User: The target is a beta-1,6-N-acetylglucosaminyltransferase from Lactobacillus delbrueckii, possibly just one domain, and the binder is an antibody Fv, numbered sequentially along each chain.

Target: MKHAFLITAHSNWEQLKALLKQIDFPDHDIYVHIDAKAKKYPKAELETVTQYSKVRIYSNFKVYWGGYTQTLAQLQLFKEAFNNGPYDYYHMMSGGIFSWSITKNSIYFLKRTRAKNYRV

Starting antibody: VH: QVQLPESGPRLVKPSETLSLTCSVSGESINLPFTMNTWIRQHPGKGLEWIGNINFLYETQYSPSLKTRLTISIDTSKNQFYLRLNSATAADTAVYYCARWSFDLDKGGVDIPLFEVWGQGTTVTVSS VL: DIVMTQSPLSLPVTPGEPASISCRSSQSDDDDDGNDPVDWYLQKPGQSPQLLIYLVSTLASGVPDRFSGSGSGTYFTLKISRVEAEDVGVYYCMQVAEELYTFGQGTKVEIK

Where is the site?

Advisor: It centres on the target's helix beginning at Tyr68, the preceding loop, and the stretch from Trp100 to Tyr118. All structures and outcomes here come from computation, not experiment.

User: One variant has phenylalanine in place of heavy-chain Pro32, which touches target Trp100, Leu110 and Arg114, and serine in place of heavy-chain Lys106, which has no steady contact. Is it a weaker binder?

Advisor: Yes, predicted weaker. Phe32 meets target Trp100 and Ile102, but the backbone hydrogen bond to Arg114 disappears, as do neighbouring bonds to target Asn117 and Tyr118. The larger ring may disturb the loop.

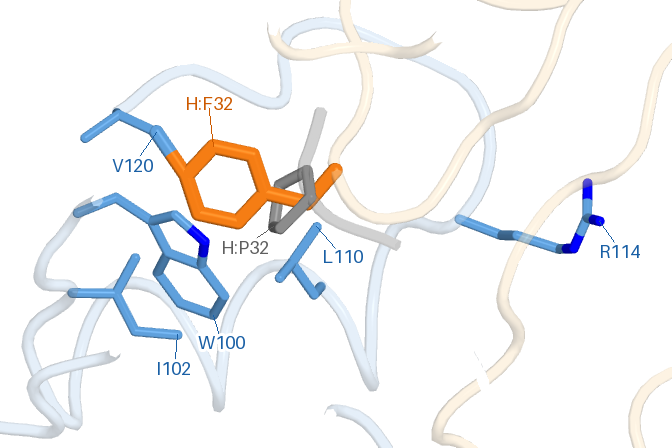
Phenylalanine in place of heavy-chain Pro32 near target Trp100, Ile102 and Leu110, with the old side chain gray, the new orange and target residues blue. Each close-up shows one of several predicted models, with close polar atoms joined by dashes; only those that persist from model to model count as bonds in the text.

User: What do leucine in place of heavy-chain Asn30 and tyrosine in place of heavy-chain Phe55 do to the complex's strength? Asn30 has no steady contact; Phe55 grazes target Gln74 and Trp100.

Advisor: They are predicted to strengthen it, making this the working design. Tyr55 hydrogen-bonds to both residues, plausibly through its added hydroxyl, while Leu30 only brushes target Leu110. The antibody also shifts, and heavy-chain Glu27 pairs with target Lys111, so credit is uncertain.

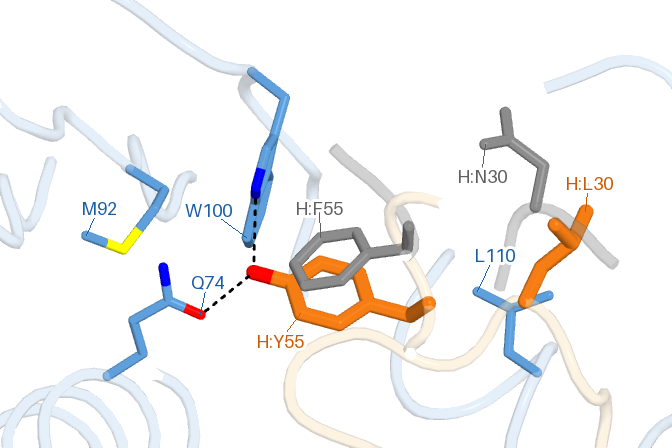
Heavy-chain tyrosine in place of Phe55 and leucine in place of Asn30, with target Gln74, Trp100 and Leu110.

User: Take heavy-chain glycine in place of Glu27, isoleucine in place of Tyr55 and glutamate in place of Leu104. The first two make those new contacts; Leu104 rests against target Phe82, Tyr108 and Lys111. Is this predicted to bind better?

Advisor: No, far worse, with no reliable placement of the antibody. Removing a salt bridge, removing hydrogen bonds and putting charge against aromatic rings could each contribute.

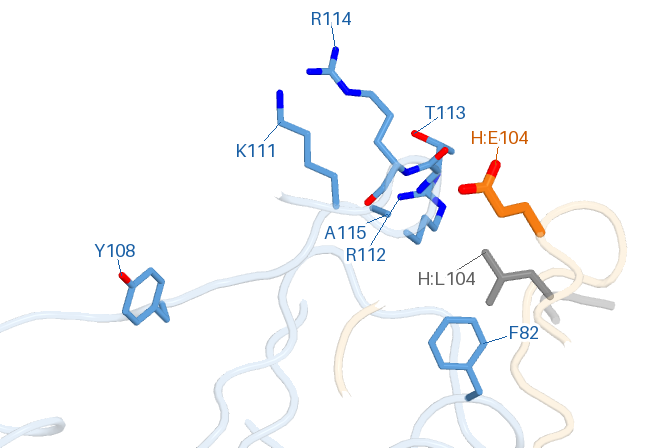
Glutamate in place of heavy-chain Leu104, with target Phe82, Tyr108 and Lys111.

User: Does heavy-chain phenylalanine in place of Pro32, with leucine in place of Tyr57, outperform the working design? Pro32 now touches target Trp100 and Ile102; Tyr57 has no steady partner.

Advisor: No, it is predicted to underperform. Phe32 additionally reaches target Leu110, but the antibody moves and loses the salt bridge to target Lys111, perhaps to accommodate the ring.

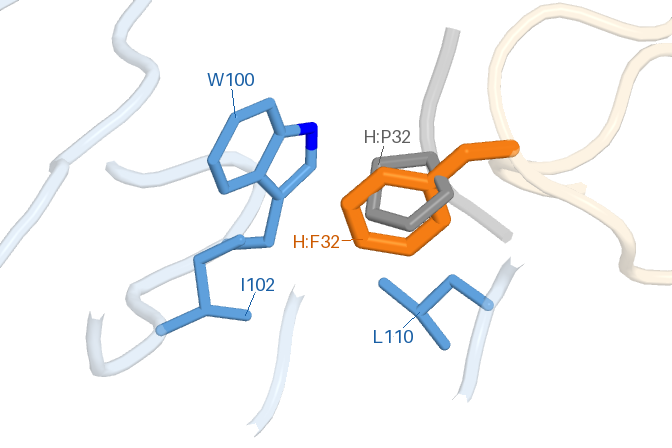
Phenylalanine in place of heavy-chain Pro32, with target Trp100, Ile102 and Leu110.

User: Say we put aspartate in place of heavy-chain Leu56, phenylalanine in place of heavy-chain Leu113 and alanine in place of light-chain Asp33. The originals respectively graze target Trp100, contact Leu75 and graze Lys62. Gain, loss or no real change?

Advisor: A predicted gain, and the new working design. Asp56 hydrogen-bonds to target Gln70, Phe113 spans target Leu72, Leu75 and Lys79, and Ala33 makes no steady contact. A polar partner for glutamine and broader hydrophobic cover may both help.

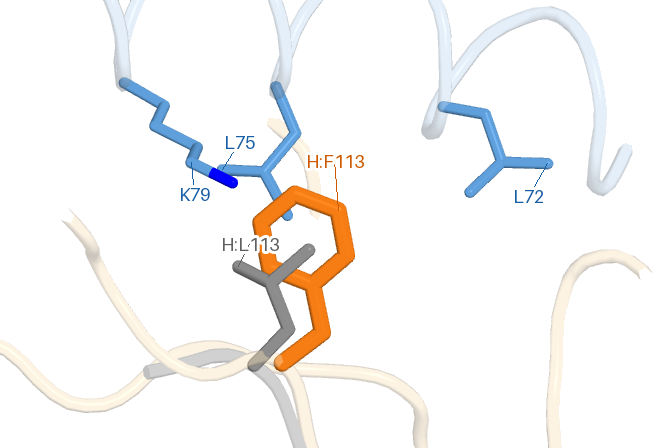
Phenylalanine in place of heavy-chain Leu113, with target Leu72, Leu75 and Lys79.

User: Report the expected outcome of heavy-chain glycine in place of Asp56 and lysine in place of Phe114. Asp56 bonds to target Gln70; Phe114 skims target Lys111.

Advisor: Likely greatly impaired. Neither replacement holds a contact, and heavy-chain Asn54 loses its hydrogen bonds to target Gly67 and Gln70. Asp56 may support that network, though Lys114 could also hurt.

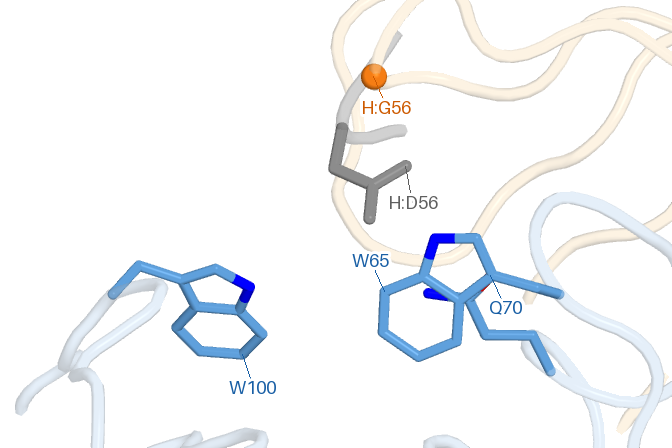
Glycine in place of heavy-chain Asp56, with target Trp65, Gln70 and Trp100.

User: Heavy-chain Phe102 touches target Leu75 and Phe78, its backbone bonding to Lys111; light-chain Asp36 pairs with target Lys62. Do tyrosine in place of Phe102 and glutamate in place of Asp36 weaken binding?

Advisor: Not weaker, just equivalent in the prediction, so the working design stays. The backbone bond and salt bridge fade, but Tyr102 keeps the hydrophobic contacts, which may matter more.

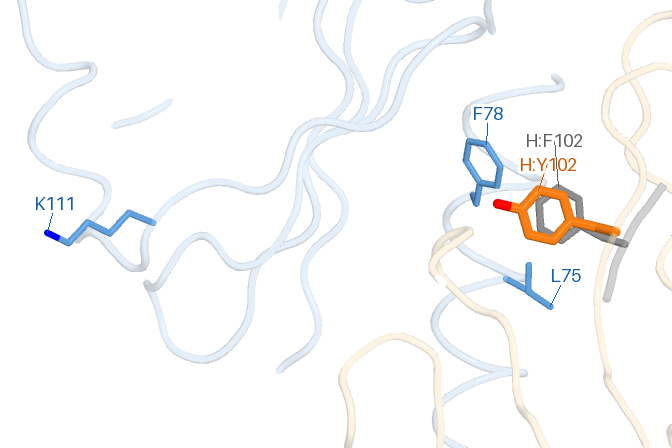
Tyrosine in place of heavy-chain Phe102, with target Leu75, Phe78 and Lys111.

User: What do heavy-chain lysine in place of Leu30, heavy-chain tyrosine in place of Asp110 and light-chain aspartate in place of Tyr101 do? Leu30 has no steady contact, Asp110 pairs with target Lys79, and Tyr101 lies against target Tyr68, bonding to its backbone.

Advisor: They weaken the modelled complex, and the antibody shifts. Tyr110 hardly reaches target Lys79, and the other replacements hold nothing. The lost charge pair and aromatic contact are plausible causes.

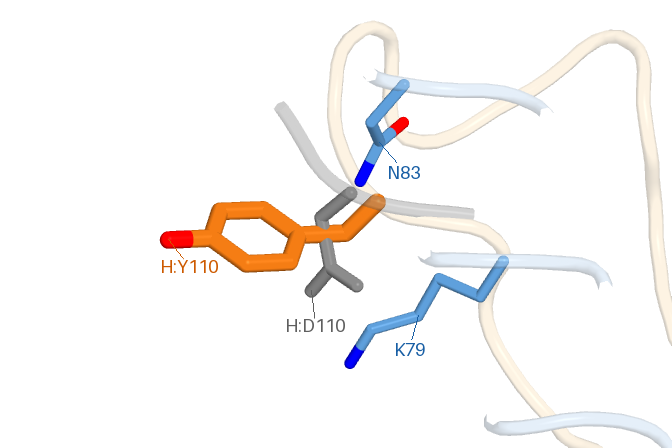
Tyrosine in place of heavy-chain Asp110, with target Lys79 and Asn83.

User: Consider heavy-chain tyrosine in place of Asn52, isoleucine in place of Leu104 and glutamine in place of Gly108. Asn52 grazes target Gly66 and Gly67, Leu104 meets target Phe78, Phe82, Tyr108 and Lys111, and Gly108 has no steady partner. Is this predicted to be better?

Advisor: No, much worse, and no dependable complex emerges. Tyrosine might crowd the target's glycines, or the other mutations might distort CDR-H3.

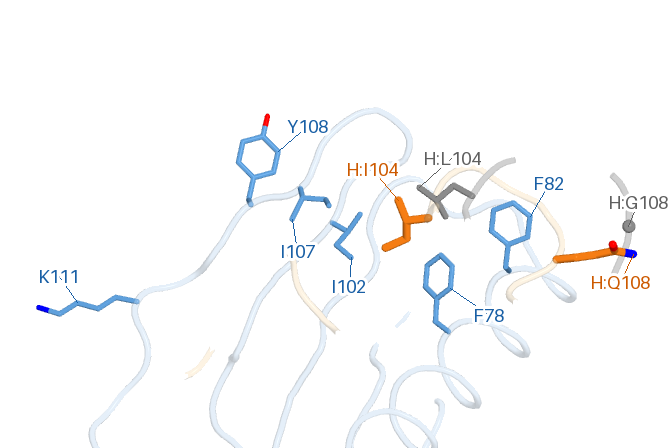
Heavy-chain isoleucine in place of Leu104 and glutamine in place of Gly108, with target Phe78, Phe82 and Tyr108.

User: Heavy-chain Phe33 contacts target Gln74, Leu75, Phe78 and Met92; Asp56 bonds to target Gln70; Ile111 touches target Phe78, Lys79 and Phe82. Does a variant with leucine, lysine and valine in their respective places outperform the working design?

Advisor: No, it is predicted to underperform badly. The antibody shifts, leaving Leu33 on target Gln74 and Trp100, Val111 on target Leu75, and Lys56 unpartnered. The smaller hydrophobic side chains probably fill the surface around target Phe78 less well.

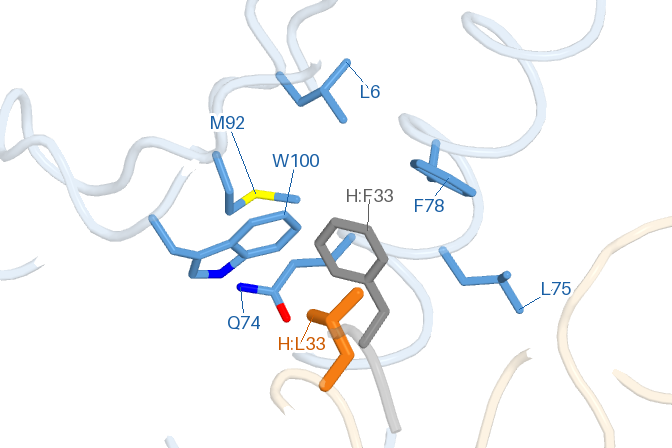
Leucine in place of heavy-chain Phe33, with target Gln74, Leu75, Phe78 and Met92.

User: Say we put tyrosine in place of that same Phe33, and serine in place of light-chain Pro37, which touches target Tyr68, Thr69 and Leu72. Gain, loss or no real change?

Advisor: A large predicted loss, without a trustworthy binding arrangement. Burying a hydroxyl in Phe33's largely hydrophobic pocket may be costly, and serine may offer too little packing.

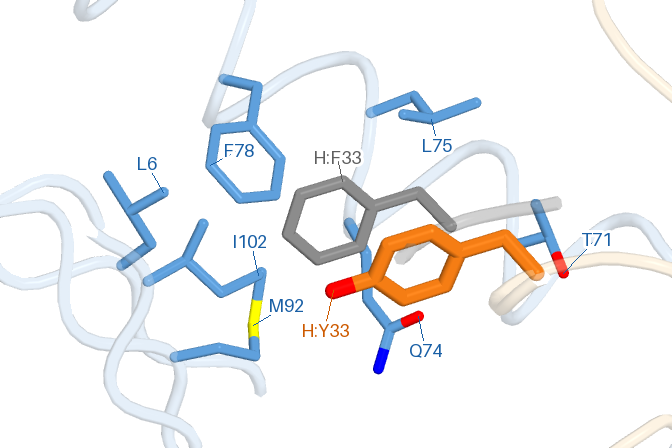
Tyrosine in place of heavy-chain Phe33, with target Leu75, Phe78 and Met92.

User: Report the expected outcome of light-chain tyrosine in place of that Pro37 and asparagine in place of Val96, which touches target Tyr68.

Advisor: Likely improved, and it becomes the working design. Tyr37 rests on target Thr69 and hydrogen-bonds to the backbone of target Lys62, while Asn96 stays against Tyr68. Tyrosine's reach may help, as may a new bond from heavy-chain Trp100 to target Thr71.

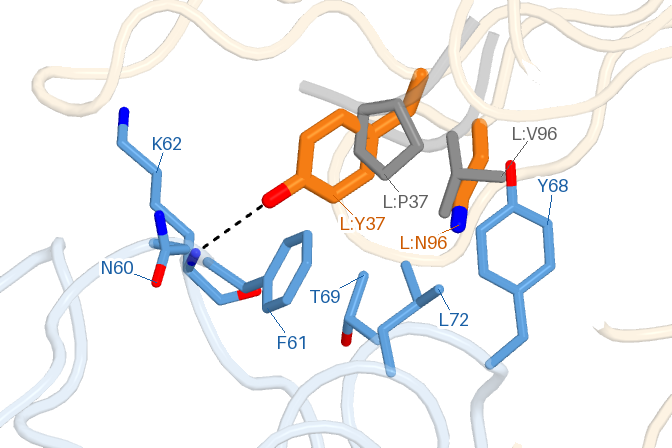
Light-chain tyrosine in place of Pro37 and asparagine in place of Val96, with target Lys62, Tyr68 and Thr69.

User: Do heavy-chain phenylalanine in place of Pro32 and leucine in place of Tyr57 make this design a weaker binder? Pro32 still touches target Trp100 and Ile102, and Tyr57 remains unengaged.

Advisor: Yes, predicted far weaker, with no credible placement. Contacts don't explain why the pair costs more here than before.

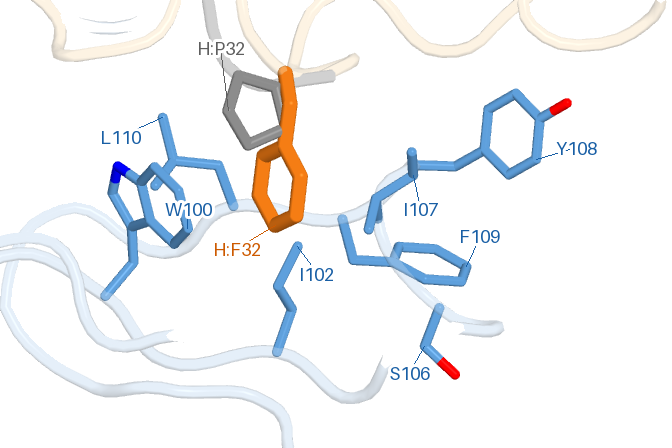
Phenylalanine in place of heavy-chain Pro32, with target Trp100, Ile102 and Leu110.

User: What does phenylalanine in place of heavy-chain Pro32 do alongside isoleucine in place of heavy-chain Leu31, which touches target Leu110 and Lys111?

Advisor: The pair greatly weakens predicted binding, leaving the arrangement uncertain. Every Phe32 variant fares worse, suggesting that compact, rigid proline suits this loop, although that mutation never appears alone.

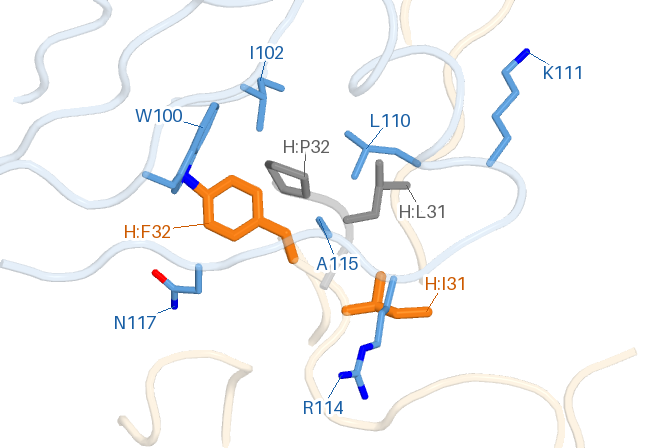
Heavy-chain phenylalanine in place of Pro32 and isoleucine in place of Leu31, with target Trp100, Leu110 and Lys111.

User: Which design is best overall?

Advisor: The one carrying heavy-chain Leu30, Tyr55, Asp56 and Phe113 with light-chain Ala33, Tyr37 and Asn96. It is predicted to bind far better than the start, with a confidently modelled interface.

Its sequence: VH: QVQLPESGPRLVKPSETLSLTCSVSGESILLPFTMNTWIRQHPGKGLEWIGNINYDYETQYSPSLKTRLTISIDTSKNQFYLRLNSATAADTAVYYCARWSFDLDKGGVDIPFFEVWGQGTTVTVSS VL: DIVMTQSPLSLPVTPGEPASISCRSSQSDDDDAGNDYVDWYLQKPGQSPQLLIYLVSTLASGVPDRFSGSGSGTYFTLKISRVEAEDVGVYYCMQNAEELYTFGQGTKVEIK

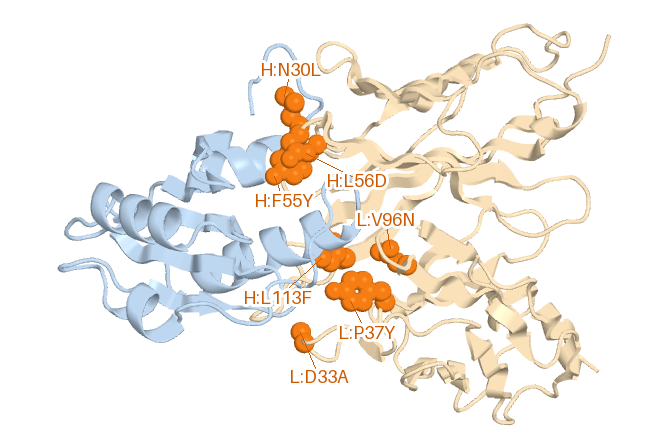
The whole final complex, with the target pale blue, the antibody pale orange and side chains differing from the start as orange spheres.

User: What does this target want from a binder?

Advisor: The predictions favor hydrophobic cover of target Leu72, Leu75, Phe78 and Phe82, supplied by heavy-chain Phe33, Leu104, Ile111, Phe113 and an aromatic ring at 102, with Pro32 against target Trp100 and Ile102.

Around that core, they favor hydrogen-bonding side chains: heavy-chain Tyr55 for target Gln74 and Trp100, heavy-chain Asn54 and Asp56 for target Gln70, and light-chain Tyr37 and Tyr101 for the target backbone at Lys62 and Tyr68. Acidic heavy-chain Glu27 and Asp110 suit target Lys111 and Lys79.

Since mutations come in groups, individual effects remain inferences. The predictions argue against phenylalanine at heavy-chain 32, replacing heavy-chain Phe33 or Leu104 even with similar residues, and giving up those hydrogen bonds and charge pairs.